# Side-chain substitutions in a minibinder against a Rieske domain

An isoleucine on one of the target's strands offers its branched, nonpolar side chain to two helices of the binder at once. Around it lie other aliphatic residues, acidic side chains and stretches of loop. The target is a Rieske domain-containing protein from Gammaproteobacteria, and the binder is a helical minibinder of 83 residues.

Target sequence: MSHILCKTSDIEDPGSKGFELKIKRKMQSIFVVHKDREFFAYYNDCPHTGATLEWQEDQFLDLDKALIQCATHDALFIINSGECIAGPCVGEALTSLPLSVIDDTLHLDI

Starting binder sequence: SRWSMREILREAARETRRYGKEFYRAAKYAQRRGEDLEEAFFNAAMVIANHFLRRHGIRLSRREMRRVERVIRREARRILRRR

Predicted complex (target, then binder):
Amino acid sequence: MSHILCKTSDIEDPGSKGFELKIKRKMQSIFVVHKDREFFAYYNDCPHTGATLEWQEDQFLDLDKALIQCATHDALFIINSGECIAGPCVGEALTSLPLSVIDDTLHLDI
Amino acid sequence: SRWSMREILREAARETRRYGKEFYRAAKYAQRRGEDLEEAFFNAAMVIANHFLRRHGIRLSRREMRRVERVIRREARRILRRR
């Protein structure tokens, strides 16, 4: 099953964007990061507290856009793997989601 | 497949360079909270190194781990000198 998210051009490089979708009869919050011509998707669920990560709409990255940043306790995650390298959830990771690009359109492949 | 110490040390150096920007940024956040920049960078890099060892089922002696730590710290210093 596949969910259409947006055009690849709708997310800056580097940049991020949040989405709320119905997945398996449940509303889920997810986000996508675009960096170095690649895209990475994760559930919007910080492993520390379960809180959503963004500090403003579509803002999932730190100021230098090098890391994913959780606004609640400043946990920092590697963009391409979701691994936490600083903050209260070191050793844990974001849950990744499968993406594909078809005709300049991002699809969530759940 | 089994990993030799030579391969592990090479991979530790490579991963430290690969994520240098990320470790530097994490270290700058820690520095704002009073931590030493080099130590904060090293700590972030060790998180990734420990995850690698765990993922591949690699157990190191204390002496072997100190060799990994020295390689990562050397790479950290090299990266930090460029900033």
């Amino acid at each position: 099953m596949s969910h259409i998210l947006c055009k690849t051009s709708d997310i800056e490089d580097p940049g991020s964007k949040g989405f709320e979708l119905k997945i398996k009869r449940k509303m889920q919050s997810i986000f996508v990061v675009h960096k170095d011509r690649e895209f990475f998707a994760y559930y919007n669920d910080c492993p520390h507290t379960g809180a959503t990560l963004e500090w403003q709409e579509d803002q999932f990255l730190d100021l230098d856009k090098a890391l994913i940043q959780c606004a609640t306790h400043d946990a920092l995650f590697i963009i391409n793997s979701g691994e936490c390298i600083a903050g209260p959830c070191v050793g844990e990771a974001l849950t990744s989601l499968p993406l594909s690009v078809i005709d300049d359109t991002l699809h969530l492949d759940i | 497949s089994r990993w030799s110490m030579r391969e592990i040390l090479r991979e530790a150096a490579r991963e430290t360079r690969r994520y240098g920007k990320e470790f530097y940024r994490a270290a700058k956040y820690a520095q704002r909270r009073g931590e030493d920049l080099e130590e904060a960078f090293f700590n972030a890099a060790m998180v990734i190194a420990n995850h690698f060892l765990r993922r591949h089922g690699i157990r190191l002696s204390r002496r072997e781990m100190r060799r990994v730590e020295r390689v990562i710290r050397r790479e950290a210093r090299r990266i930090l000198r460029r900033r």

All structures and all effects of substitutions described here are computed predictions rather than measurements.

In the starting model, binder residues F23, A26, V47 and I48 gather around that isoleucine, target I85. Along helix 1, binder Y19 and E22 rest on target I78, while binder R25 and Y29 reach target D62. On helix 2, binder H51 hydrogen-bonds to target E83. Each round alters the parent sequence, meaning the best design so far, and is judged against it.

## Round 1: R55P

With R55P, predicted binding deteriorates relative to the parent sequence. Binder R55, on helix 2, only grazes target E83, yet the proline variant cannot be placed on the target with confidence. Proline lacks a backbone amide hydrogen, so a disturbed helix is a likelier cause than the loss of so marginal a contact. R55 is retained.

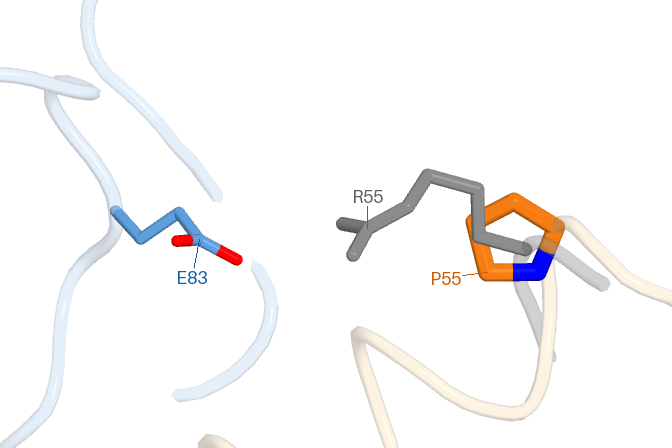
R55P overlaid on the earlier design's pose near target E83, with the old side chain in gray, the new one in orange and the target in blue. These views use one predicted model apiece and draw its polar contacts as dashes; only those that persist from model to model count as bonds in the text.

## Round 2: H51Y

The H51Y variant shows a loss of predicted affinity. Binder H51 lies against target E83 and hydrogen-bonds to it, whereas the tyrosine variant has no reliable binding geometry. The longer side chain may be hard to accommodate in this particular sequence, but there are no contacts from which to tell. The parent sequence stands.

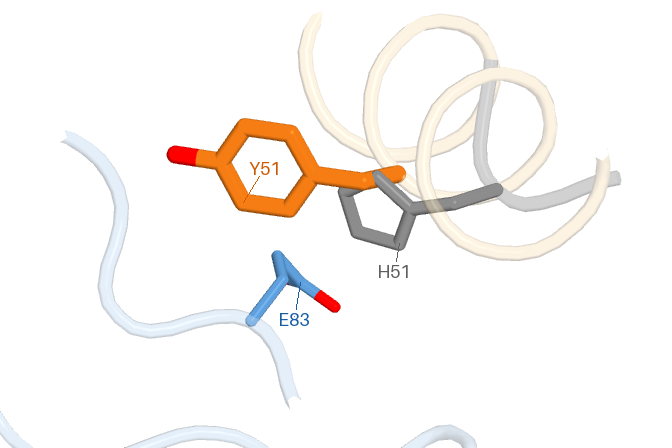
H51Y beside target E83.

## Round 3: R25P/A44L

The R25P/A44L variant is predicted to bind far less tightly than the parent sequence. Binder R25, on helix 1, forms salt bridges with target D62 and D64, and binder A44, on helix 2, just reaches target I85. No dependable complex emerges for the variant. Proline could distort helix 1 and leucine could crowd target I85, but their effects cannot be separated, and neither is kept.

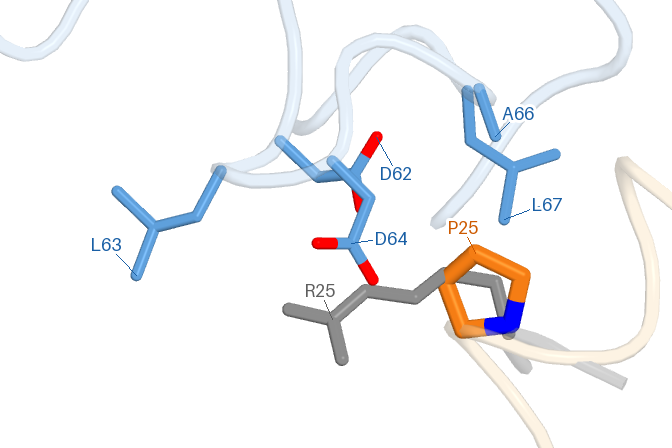
R25P overlaid on the earlier design's pose, with target D62, D64 and L67.

## Round 4: R25A

If R25A is introduced, binding is predicted to improve. Alanine gives up the salt bridges to target D62 and D64 and keeps only the contact with target L67. Exposed ion pairs can return little once the costs of desolvating and ordering a long side chain are paid, and a small, helix-favoring residue may sit more easily against this loop. R25A is carried forward.

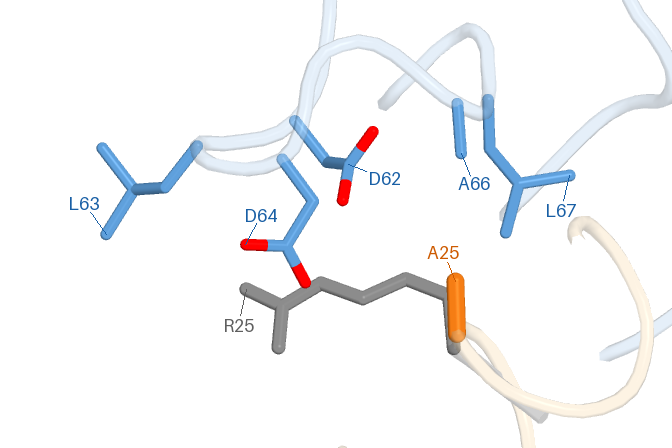
R25A with target D62, D64 and L67.

## Round 5: A25F/R33M

With A25F/R33M, modelled binding worsens. On helix 1, binder F25 meets target D64 and A66 instead of L67, and M33 has no lasting contact to replace the salt bridge between binder R33 and target D74. Either a bulky ring beside a carboxylate or the missing ion pair could be responsible. Both substitutions are discarded.

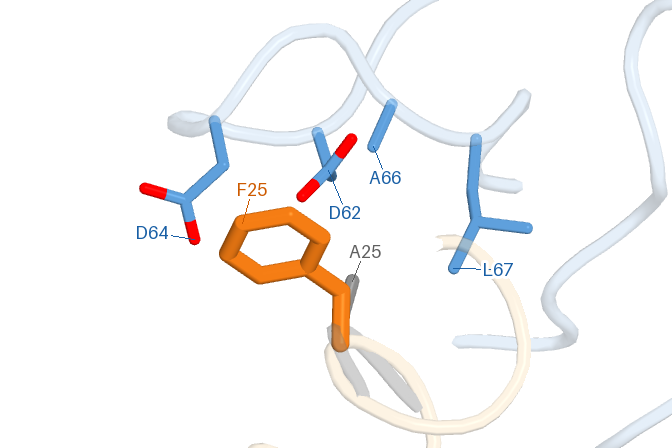
A25F with target D62, D64, A66 and L67.

## Round 6: Y29H

The Y29H variant gains predicted affinity. Binder Y29, on helix 1, hydrogen-bonds to target Q69 and leans on target L76. Histidine keeps the leucine contact but lies against target D62 and hydrogen-bonds there instead, while a salt bridge appears between binder R32 and target D64. The smaller ring may fit better where the nonpolar strand surface meets the acidic loop. Y29H joins R25A in the parent sequence.

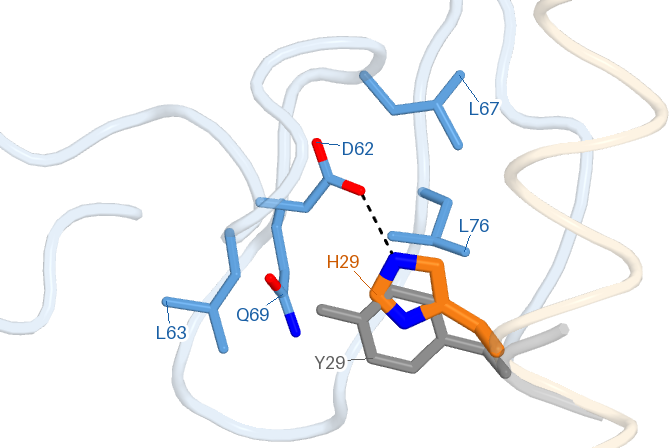
Y29H with target D62, Q69 and L76.

## Round 7: H29F

The complex with the H29F variant is predicted to be weaker than that with the parent sequence. Phenylalanine still touches target L76 but leaves target D62 for D74, and the bridge from binder R32 to target D64 disappears. Since tyrosine also fares worse than histidine, a six-membered aromatic ring may be awkward here. H29 stays.

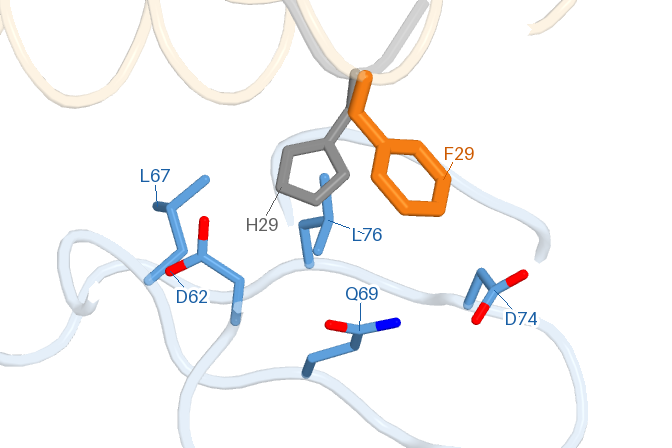
H29F with target D62, D74 and L76.

## Round 8: L37F/H51Y

If L37F and H51Y are introduced together, binding is expected to strengthen. Binder position 37, on helix 2, has no persistent target contact with either side chain. At position 51, histidine engages only target E83, whereas tyrosine lies across target E83, C84 and G91 and hydrogen-bonds to the backbone of C84, G91 and E92. Binder K28 also gains a salt bridge to target D64. Meanwhile, binder A26 and A44 ease away from target I85, and binder I48 from target E83.

Tyrosine's reach to the target backbone is a plausible source of the gain, since its ring offers a packing surface and its hydroxyl can both donate and accept hydrogen bonds. However, H51Y alone is unfavorable in round 2, and the difference could arise from L37F or from the intervening R25A and Y29H. Both new substitutions are carried forward, with the credit unresolved.

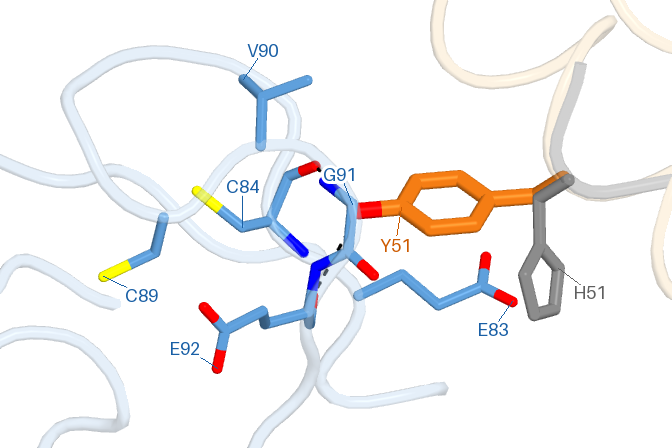
H51Y with target E83, C84, G91 and E92.

## Round 9: R54K

With R54K, predicted binding holds steady. Binder R54, on helix 2, hydrogen-bonds to the backbone of target G91, while the shorter lysine keeps the charge but finds no regular partner. That hydrogen bond therefore seems to contribute little. The parent sequence is unchanged.

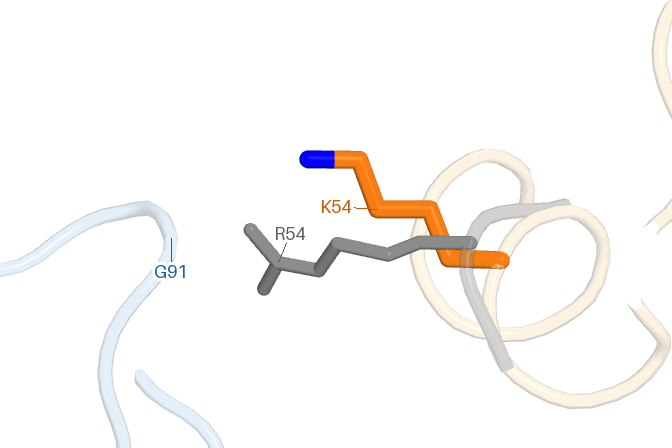
R54K near target G91.

## Round 10: N50M/R54K

The N50M/R54K variant roughly matches the parent sequence in predicted affinity. Neither asparagine nor methionine at binder position 50, on helix 2, engages the target consistently, and binder K54 merely brushes target G91. The result agrees with round 9 and suggests that the added nonpolar side chain finds nothing useful to cover. Neither substitution is adopted.

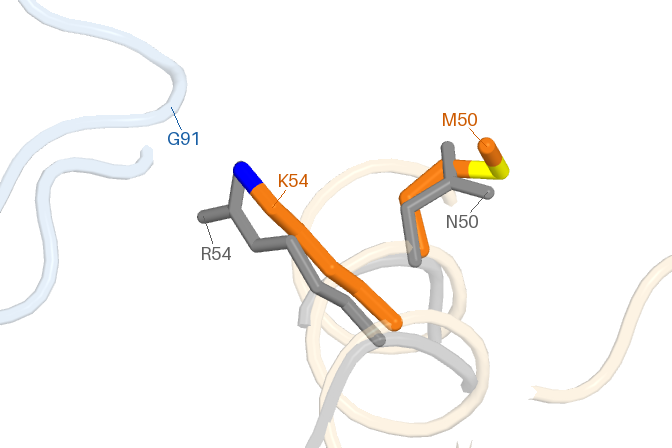
N50M and R54K with target G91.

## Round 11: N43D/R78K

The N43D/R78K variant is computed to bind about as tightly as the parent sequence. Binder positions 43, on helix 2, and 78, on helix 3, make no sustained contact with the target before or after, which probably explains why even a new negative charge is tolerated. The pair is set aside.

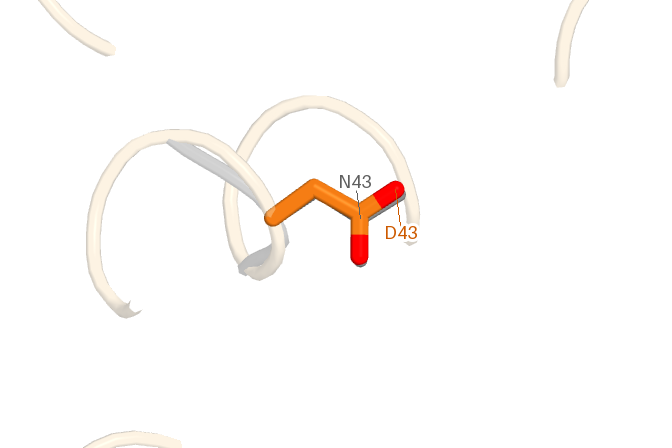
N43D, with no target residue close enough to be drawn.

## Round 12: R32H

If R32H is introduced, predicted binding stays about the same. Although binder R32, on helix 1, pairs with target D64 in round 6, it has no stable contact in the present parent sequence, and histidine makes none either. Binder K28 now partners that aspartate, which may leave the arginine dispensable. R32 nevertheless remains.

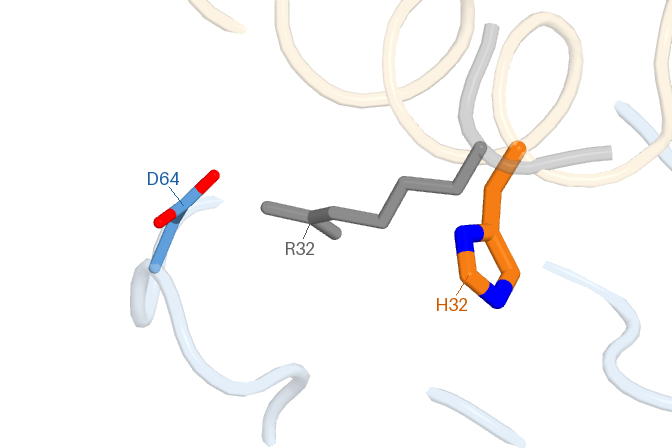
R32H near target D64.

## Round 13: A25R/Y51H

With A25R/Y51H, predicted binding deteriorates sharply. Binder R25 recovers a salt bridge to target D64 but lacks alanine's contact with target L67. Binder H51 falls back on target E83, surrendering the backbone hydrogen bonds to target C84, G91 and E92.

The changes spread further. Binder A26 and A44 return to target I85, binder I48 shifts from target I78 to E83, and binder K28 and R55 lose their salt bridges to target D64 and E83, respectively. Round 4 suggests that arginine accounts for part of the penalty, and the missing tyrosine may add to it. Both reversions are rejected.

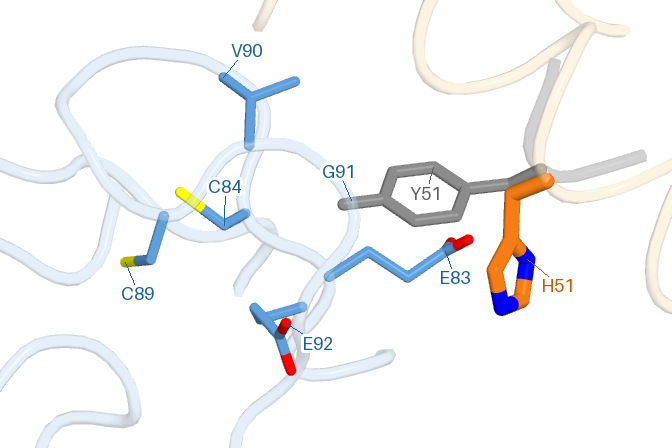
Y51H with target E83, C84, G91 and E92.

## Round 14: H29M

The H29M variant is about level with the parent sequence in predicted affinity. Methionine forgoes the hydrogen bond to target D62 and settles against target Q69, D74 and L76, while binder A25 loses touch with target L67. Histidine's hydrogen bond thus appears replaceable, perhaps because a flexible side chain can cover target L76 without the rigid bulk of phenylalanine or tyrosine. H29 is retained.

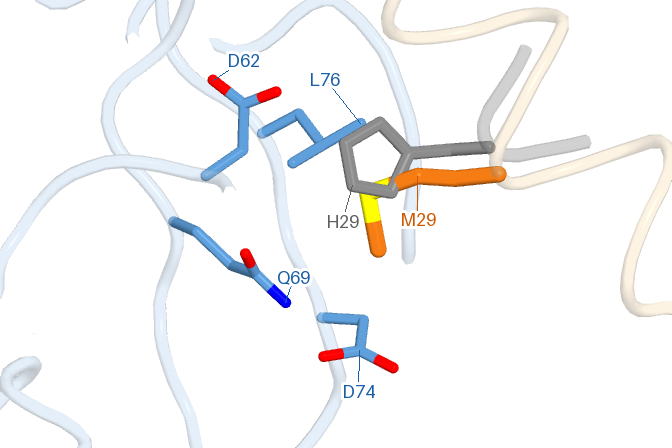
H29M with target D62, Q69, D74 and L76.

## Round 15: H29R/Y51H

The complex with the H29R/Y51H variant is predicted to be much weaker than that with the parent sequence. Binder R29 hydrogen-bonds to target Q69 but abandons target D62 and L76, and binder H51 again reaches only target E83. Binder A25 also parts from target L67, and binder I48 from target I78.

This large loss shares Y51H with round 13, which points to a role for the tyrosine, although a second substitution confounds each comparison. The parent sequence stands.

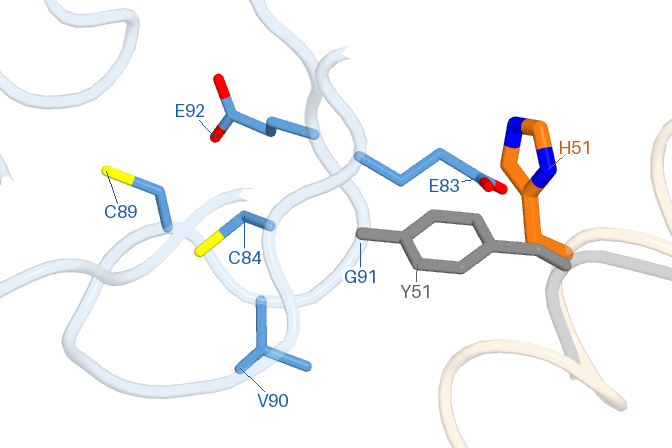
Y51H beside target E83, C84 and the loop from C89 to E92.

## Round 16: E22W

If E22W is introduced, binding is predicted to weaken greatly. Binder E22, on helix 1, lies against target L67 and I78. Tryptophan keeps both contacts and extends to target N80, and binder A44 comes onto target I85, but binder Y19 loses its hold on target I78. The large indole may displace its neighbor from an already occupied surface, though removal of the charge could also matter. E22 stays.

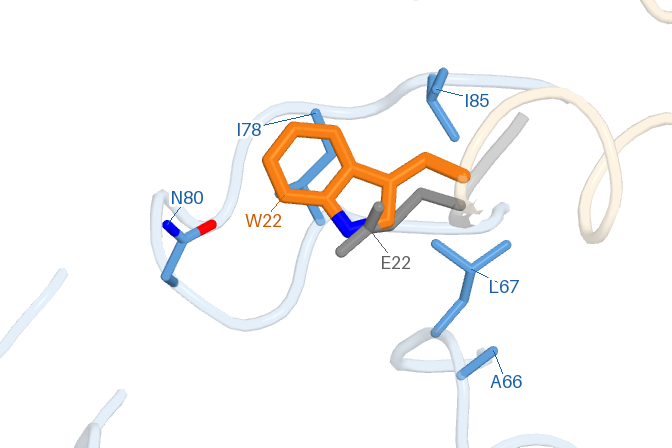
E22W with target L67, I78, N80 and I85.

## Round 17: H29V

With H29V, modelled binding is essentially unchanged. Valine contacts target D74 and L76 without bonding to target D62, and binder K28 adds packing against target D64. As with methionine, covering the leucine with a side chain of modest bulk seems sufficient. The parent sequence keeps H29.

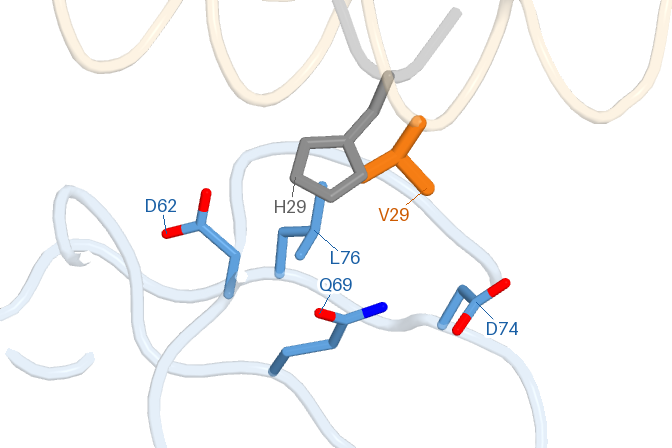
H29V with target D62, D74 and L76.

## Round 18: E22I/A26F

The E22I/A26F variant shows a large loss of predicted affinity. In the parent sequence, binder E22 rests on target L67 and I78, and binder A26, a turn along helix 1, lightly touches target L67, L76 and I85. The variant's placement is too uncertain to interpret. Phenylalanine may overfill the space at position 26, or branched isoleucine may be a poor replacement for glutamate. Neither is carried forward.

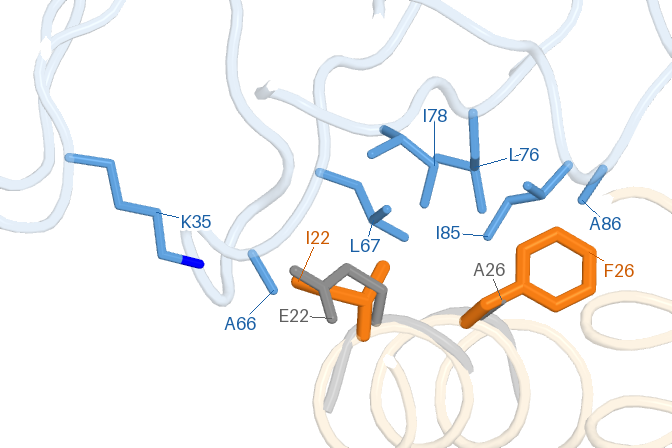
E22I/A26F overlaid on the earlier design's pose, with target L67, L76, I78 and I85.

## The resulting design: R25A/Y29H/L37F/H51Y

The best design overall is the one from round 8. Its predicted binding is far better than that of the starting sequence, and its interface is modelled with confidence.

Final binder sequence: SRWSMREILREAARETRRYGKEFYAAAKHAQRRGEDFEEAFFNAAMVIANYFLRRHGIRLSRREMRRVERVIRREARRILRRR

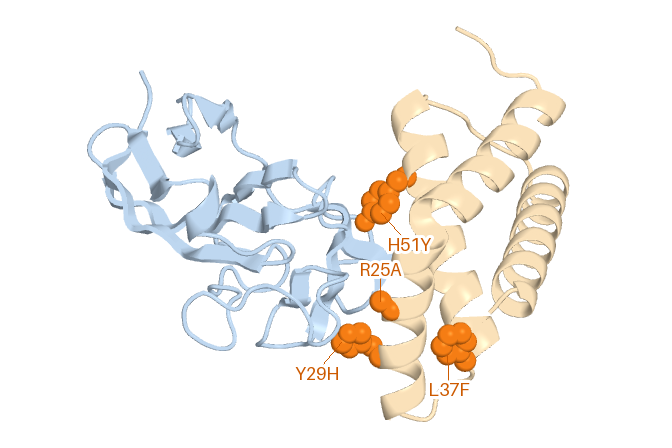
The whole final complex, with the target in pale blue, the binder in pale orange and the side chains that differ from the start as orange spheres.

## What this target asks of a binder

The predictions favor a binder that covers the target's aliphatic surface without crowding it. From helix 1, binder Y19, E22, A25 and H29 together cover target L67, L76 and I78. From helix 2, binder V47 and I48 cover target I78, I85 and V90. Binder positions 19, 47 and 48 are never varied, so their importance is inferred from contacts alone.

At binder position 25, alanine is preferred to arginine despite the nearby target aspartates. Position 29 accepts histidine, methionine or valine, all of which touch target L76, and does less well with tyrosine or phenylalanine. At position 51, the favored design has a tyrosine that reaches the backbone of target C84, G91 and E92, a preference supported only in the company of binder A25, H29 and F37. Binder K28 and R55 add salt bridges to target D64 and E83, while binder positions 32, 43, 50, 54 and 78 tolerate the substitutions tried.

The predictions disfavor tryptophan at binder position 22 and proline within the interface helices. Bulky residues at positions 25, 26 and 44 also warrant caution, although that evidence comes mostly from paired substitutions.